# Editing a minibinder against SoxS

The site on the regulatory protein SoxS from Rhodobacterales poses a mixed chemical problem. Aromatic rings, prolines and glycines lie beside charged side chains, so a binder has to cover nonpolar surface without stranding polar groups away from water.

Target sequence: MSMPRFLLPLVSLALILAEGPMRAQSLELVMVEQVGCSYCAAWHREIGPAYPKTDEGRAAPLRVMQLRDMPGELDLAQRARFTPTFLLISEGREIARLEGYPGADFFWPILAKMIEDASPATQSEAPGSGRGEDQ

Starting minibinder, 68 residues: DRARRIRSFRQWLRMLRDNPEARSMSLLPRPDPAILRNVDRMSDDEILRAYEEFKREFYARLGMTPPQ

A model of the two together, with the target as the first chain:
């Protein structure tokens, strides 16, 4: 009994390169918190459940960090000194921040503005964005 | 709701009073220092009036119309 069928013995199904081109805006929203922070708890109650489902949350996914354990790889304009502090991070660098949680009525429009300002070239003058120069 | 707004705004004012170094918020109006000093003595109606004034100033800085 020979093996007449050339079963594809190999598995060359593999063009897995579709991880979509990340825009120039690889943003994160870092929330700096600590144990016992009631304003942090308010944010998690009022914003947290909806956050990943919003345009803002998709543009700047949440990353939670502890105030005592801030990683050294982030390039911050200054240390976070109280909680909550929200840092808009692009490529490991702080580009905006919101210190404190002013309630949902103000959190969303502040965040939207911070995200909008993070990409002036992609919003108003980006006829051929992605050339490597940002101006 | 109204009661939640008053409670959240009062807590926000207390946070600003207790953390005078919270200054990275160029988009937010700064409350009157007298309001911060007196926050624990303000009635709910006084807090609500301060909230509505702050909201108007906030949206004016953004060039936006306040929501209802």

At the start, binder helix 1 meets target Y39 and G100 to P102. The following loop reaches target R81, F82, E99, P102 and I110, and helix 3 lies along target D105 to K113. All structures and binding effects here come from computation, not experiment. Each variant is compared with the parent sequence, meaning the best design so far.

## R14V and L28A

R14V with L28A reads as a probable loss in predicted affinity. Binder loop residue L28 rests against target P102 and I110, while binder R14 only grazes target Y39. The variant has no reliable modelled pose, so lost leucine packing is only a plausible cause.

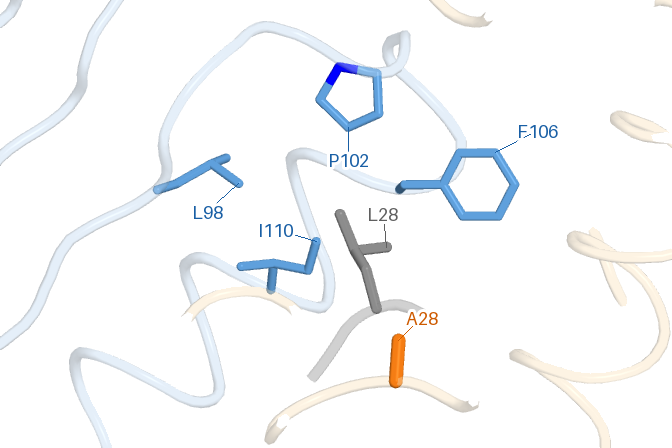
L28A near target L98, P102, F106 and I110, with the old side chain gray, the new one orange and target residues blue. Here and below, any dashes link polar atoms that lie close in one sampled model; the discussion ignores those that don't recur across predictions.

## F58Y and Y59R

With F58Y and Y59R, the binder is expected to bind less tightly. In helix 3 of the parent sequence, F58 contacts target F106, P109 and I110, and Y59 contacts target P109. Both edits add polarity against a nonpolar patch, but the variant cannot be placed with confidence.

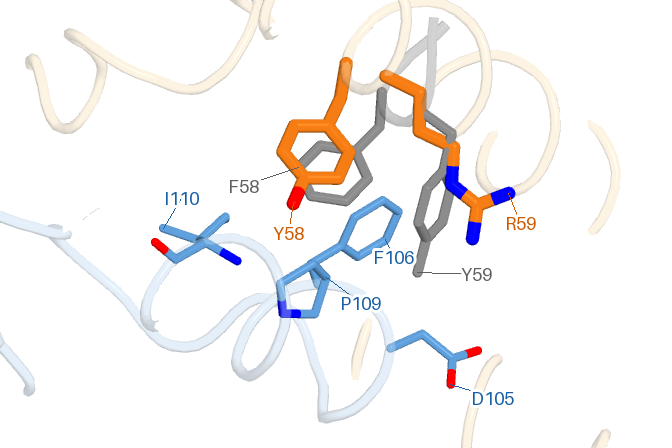
F58Y and Y59R near target D105, F106, P109 and I110.

## L28F

When it comes to L28F, predicted binding gets worse. The ring meets target P102 and I110 as leucine does, and binder K55 gains a salt bridge to target D105. These contacts do not explain the decline, though the ring may fit less well.

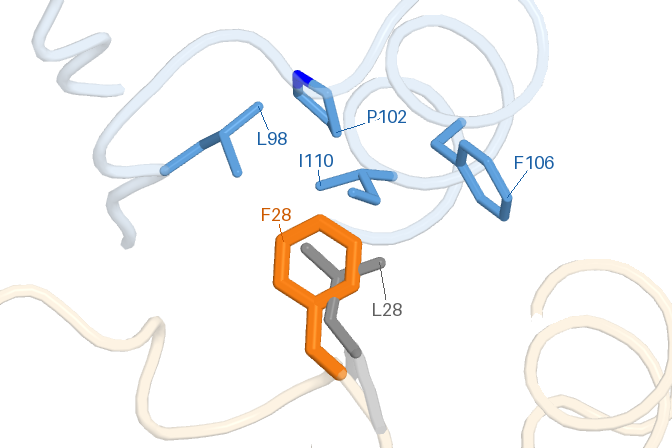
L28F beside target L98, P102, F106 and I110.

## M25Y and L62W

If M25Y and L62W are made, binding is predicted to be poorer. Binder loop residue M25 has no stable partner, whereas Y25 touches target M114 and hydrogen bonds to target D117. In helix 3, W62 keeps little of leucine's contact with target K113. Either edit could be responsible.

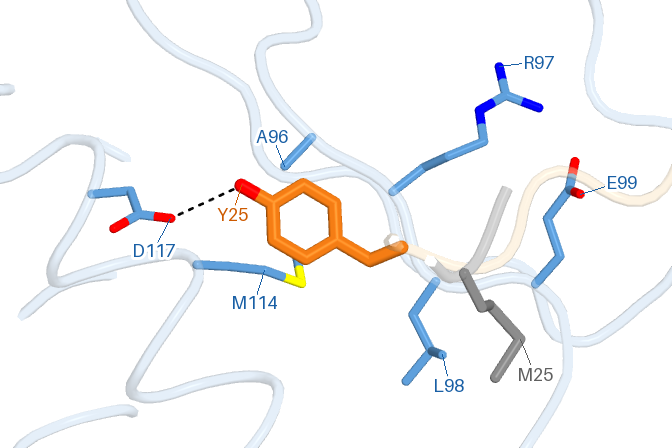
M25Y near target A96 to E99, M114 and D117.

## Y51L and Y59W

Predicted affinity for the Y51L and Y59W variant goes down. In binder helix 3, L51 still meets target F106 but gives up tyrosine's packing and hydrogen bond with target D105. Binder W59 stays on target P109, so the missing hydrogen bond is a reasonable, unproven suspect.

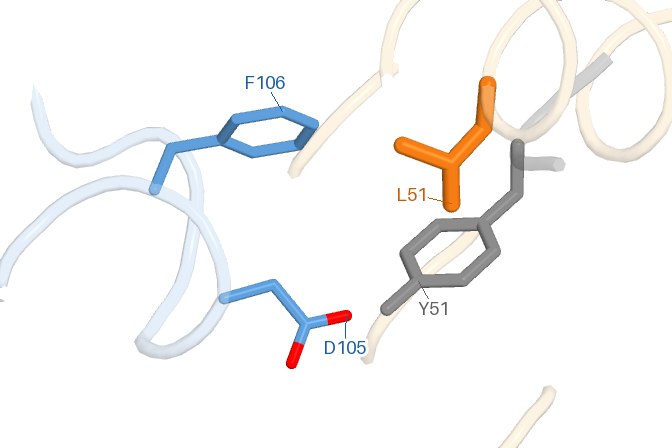
Y51L beside target D105 and F106.

## M15L and N19T

The computed read on M15L with N19T is a probable loss in affinity. Binder M15 in helix 1 lies against target Y39, and loop residue N19 against target F82. The replacements may not reach these rings as well, but the pose is too uncertain to tell.

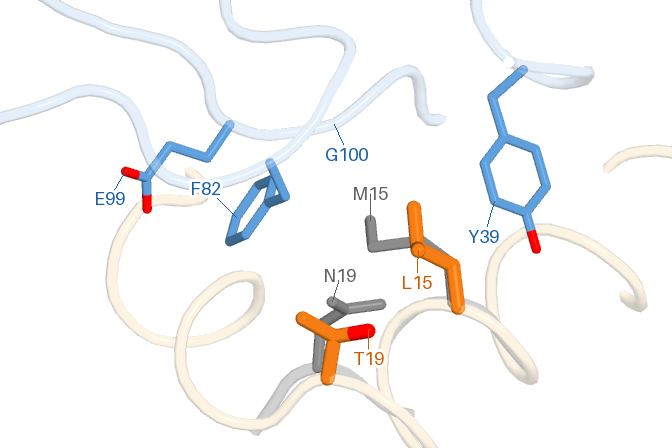
M15L and N19T laid onto the earlier pose, near target Y39, F82, E99 and G100.

## L27D

With L27D, the binder is expected to bind about as tightly. This loop position loses its contact with target I110. Binder K55 gains a salt bridge to target D105, but binder R7 nears the like-charged target R45, and binder M15 and L28 leave target Y39 and P102 respectively. These shifts may cancel, and the edit is not kept.

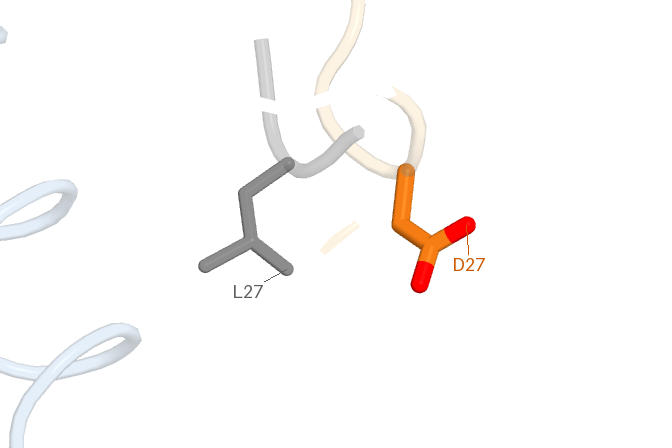
L27D with the old binder laid onto the new pose and no target residue close enough to draw.

## Q11W and N19I

For Q11W with N19I, modelled binding gets worse. In binder helix 1, W11 touches target Y39 and P84 but lacks glutamine's backbone hydrogen bond with Y39. Binder I19 remains on target F82, while binder L28 leaves target P102. The extra bulk may unsettle the fit.

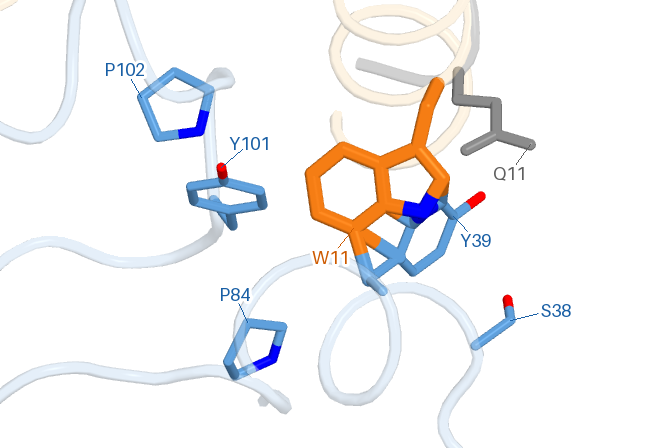
Q11W near target S38, Y39, P84, Y101 and P102.

## S24D and F58Y

If S24D and F58Y are made, poorer binding is expected. No dependable pose emerges. Binder loop residue S24 sits against target E99, where aspartate could be repelled, and F58Y again brings a hydroxyl toward target F106, P109 and I110. The starting design remains the parent sequence.

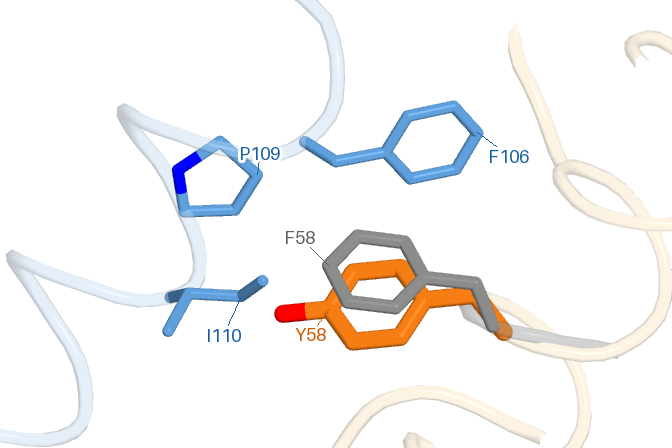
F58Y near target F106, P109 and I110.

## Q11L and K55R

Predicted affinity for the Q11L and K55R variant goes up sharply. Binder L11 drops the backbone hydrogen bond but stays against target Y39, whose ring may suit a nonpolar neighbor. In helix 3, R55 lies on target F106 as lysine does, and binder M25 gains contact with target M114. Neither edit can be credited alone, and both enter the parent sequence.

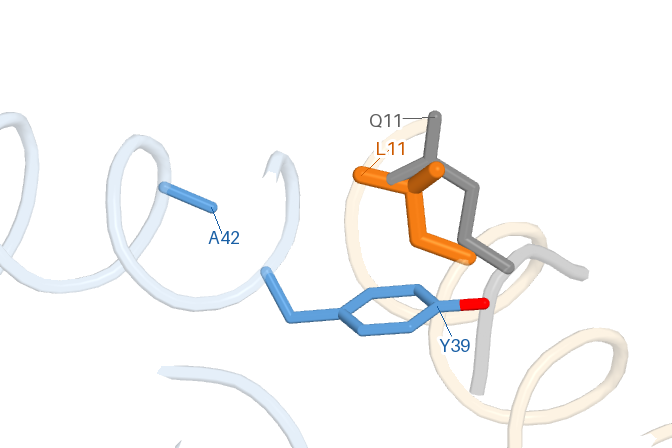
Q11L beside target Y39 and A42.

## M25S and P31V

M25S with P31V reads as a probable gain in predicted affinity. Binder M25 contacts target R97 and M114, whereas S25 only brushes target L98 and I110. Binder position 31 has no lasting target contact before or after. The contacts leave the gain unexplained, and both loop edits are carried forward.

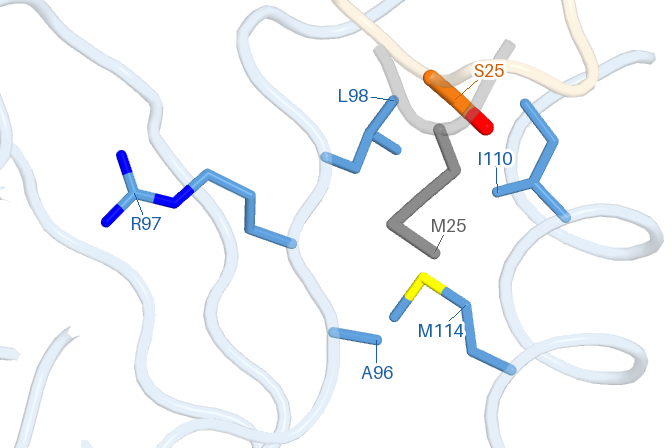
M25S near target A96, R97, L98, I110 and M114.

## F58M

With F58M, the binder is expected to hold on about as tightly. Methionine, also nonpolar, covers the same target F106, P109 and I110. Binder F9, S25 and Y59 pick up packing on target F106, L98 and P109 respectively, while binder L11 leaves target Y39. The parent sequence keeps F58.

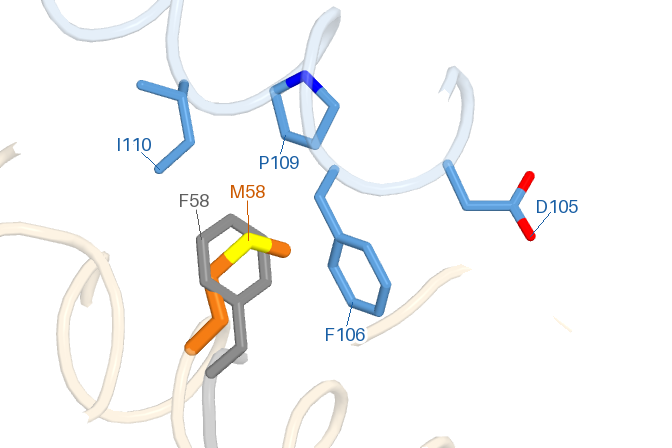
F58M beside target D105, F106, P109 and I110.

## F58Y

When it comes to F58Y alone, predicted binding gets much worse. Tyrosine keeps target F106 and P109 but loses I110, and binder M15 comes off target F82. The only addition is a hydroxyl, which is probably costly to accommodate in this nonpolar patch. It may also contribute to both earlier losses involving F58Y.

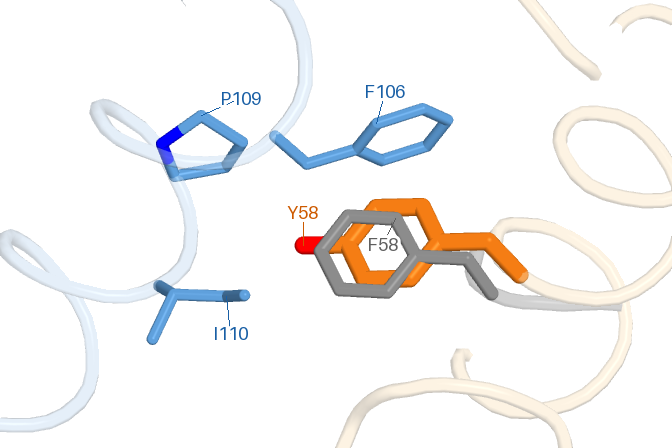
F58Y beside target F106, P109 and I110.

## R14H and M15V

If R14H and M15V are made in helix 1, predicted binding is comparable. Histidine, like arginine, only skims target Y39. Valine keeps methionine's contacts with target Y39 and F82 but falls short of G100. Neither edit is kept.

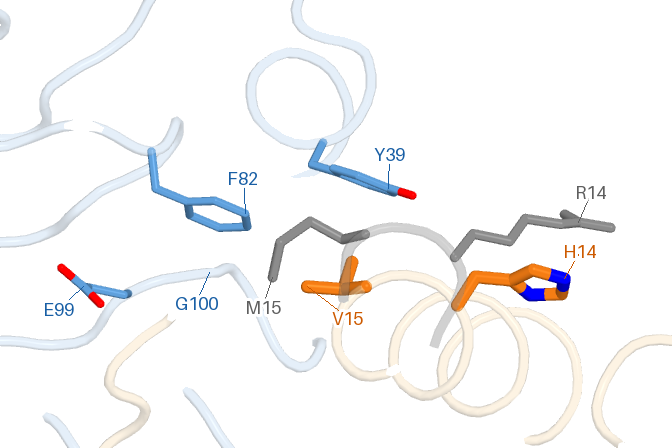
M15V and R14H near target Y39, F82, E99 and G100.

## M15F

Predicted affinity for the M15F variant goes up by a large margin. Phenylalanine keeps target Y39 and G100 and trades target F82 for E99, while binder D18 gains a hydrogen bond to target Y39. A broad, rigid ring may cover the surface by the glycine better than methionine does. F15 joins the parent sequence.

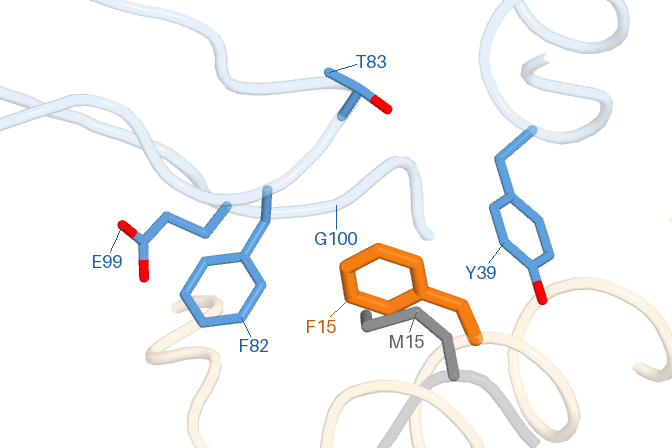
M15F near target Y39, F82, T83, E99 and G100.

## R14K

The computed read on R14K is probably no real difference. Both side chains are positive and make only glancing contact with target Y39, suggesting that this helix 1 position is peripheral. The binder keeps R14.

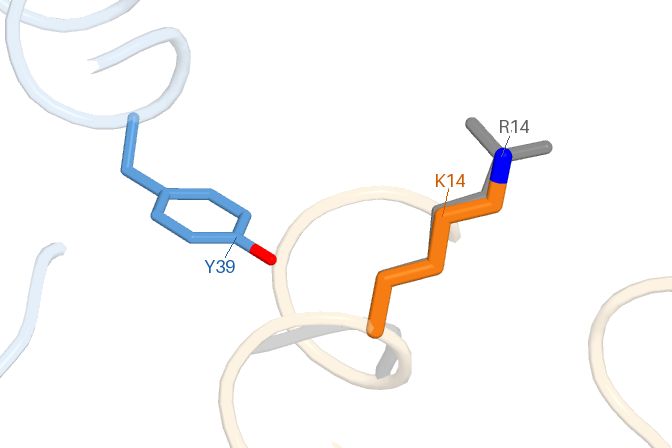
R14K beside target Y39.

## S25V and R55W

With S25V and R55W, the binder is expected to bind less tightly. Binder position 25 shifts its faint contact from target L98 and I110 to E99, and binder R23 loses its backbone hydrogen bond to that glutamate. Binder W55 stays on target F106. A displaced loop could explain the loss, though the two edits cannot be separated.

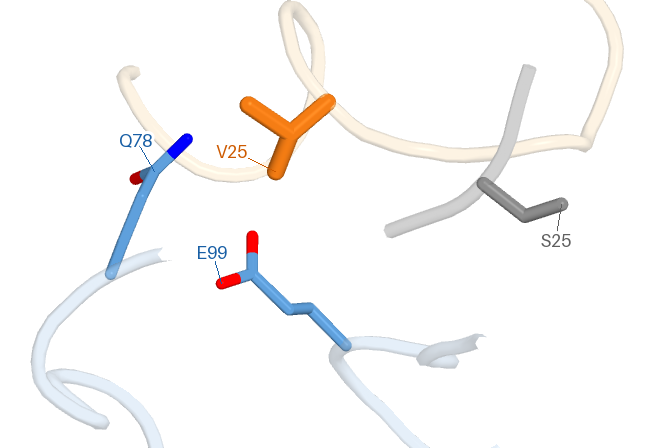
S25V with the old binder laid onto the new pose, near target Q78 and E99.

## W12S

For W12S, modelled binding gets far worse. Tryptophan in binder helix 1 spans target G100, Y101 and P102, while serine reaches only P102. The small polar side chain probably leaves most of this stretch uncovered.

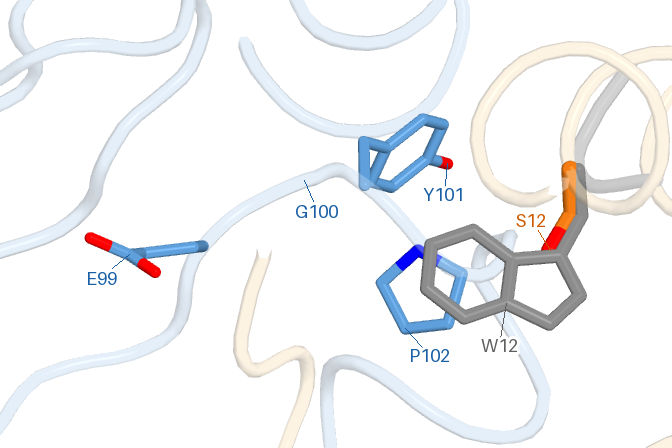
W12S near target E99, G100, Y101 and P102.

## The resulting design

The best design carries Q11L, M15F, M25S, P31V and K55R. Its interface is modelled with confidence, and it is predicted to bind far better than the starting design.

Final sequence: DRARRIRSFRLWLRFLRDNPEARSSSLLPRVDPAILRNVDRMSDDEILRAYEEFRREFYARLGMTPPQ

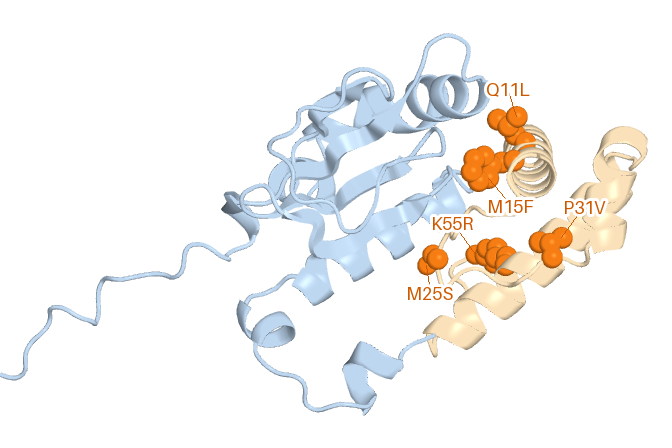
The whole final complex, with the target pale blue, the binder pale orange and side chains that differ from the start as orange spheres.

## What SoxS wants from a binder

In binder helix 1, the predictions favor two large rings: W12 across target G100 to P102, and F15 against target Y39, E99 and G100. Binder L11, favored together with R55, also lies on target Y39, and binder D18 hydrogen bonds to it. Binder position 14 appears to tolerate lysine or histidine.

Around target F106, P109 and I110, they favor a nonpolar side chain at binder position 58, either phenylalanine or methionine, with leucine nearby at 28. Binder Y51, F54 and R55 surround target F106, and Y51 also hydrogen bonds to target D105. In the binder loop, N19 and A22 cover target F82, E21 pairs with target R81, and R23 makes a backbone hydrogen bond with target E99. Binder S25 and V31 are favored as a pair.

The clearest things to avoid in the binder are serine at 12, tyrosine at 58 and phenylalanine at 28. Extra bulk is no general remedy either: every variant that adds a tryptophan, always alongside another edit, is predicted to bind less well.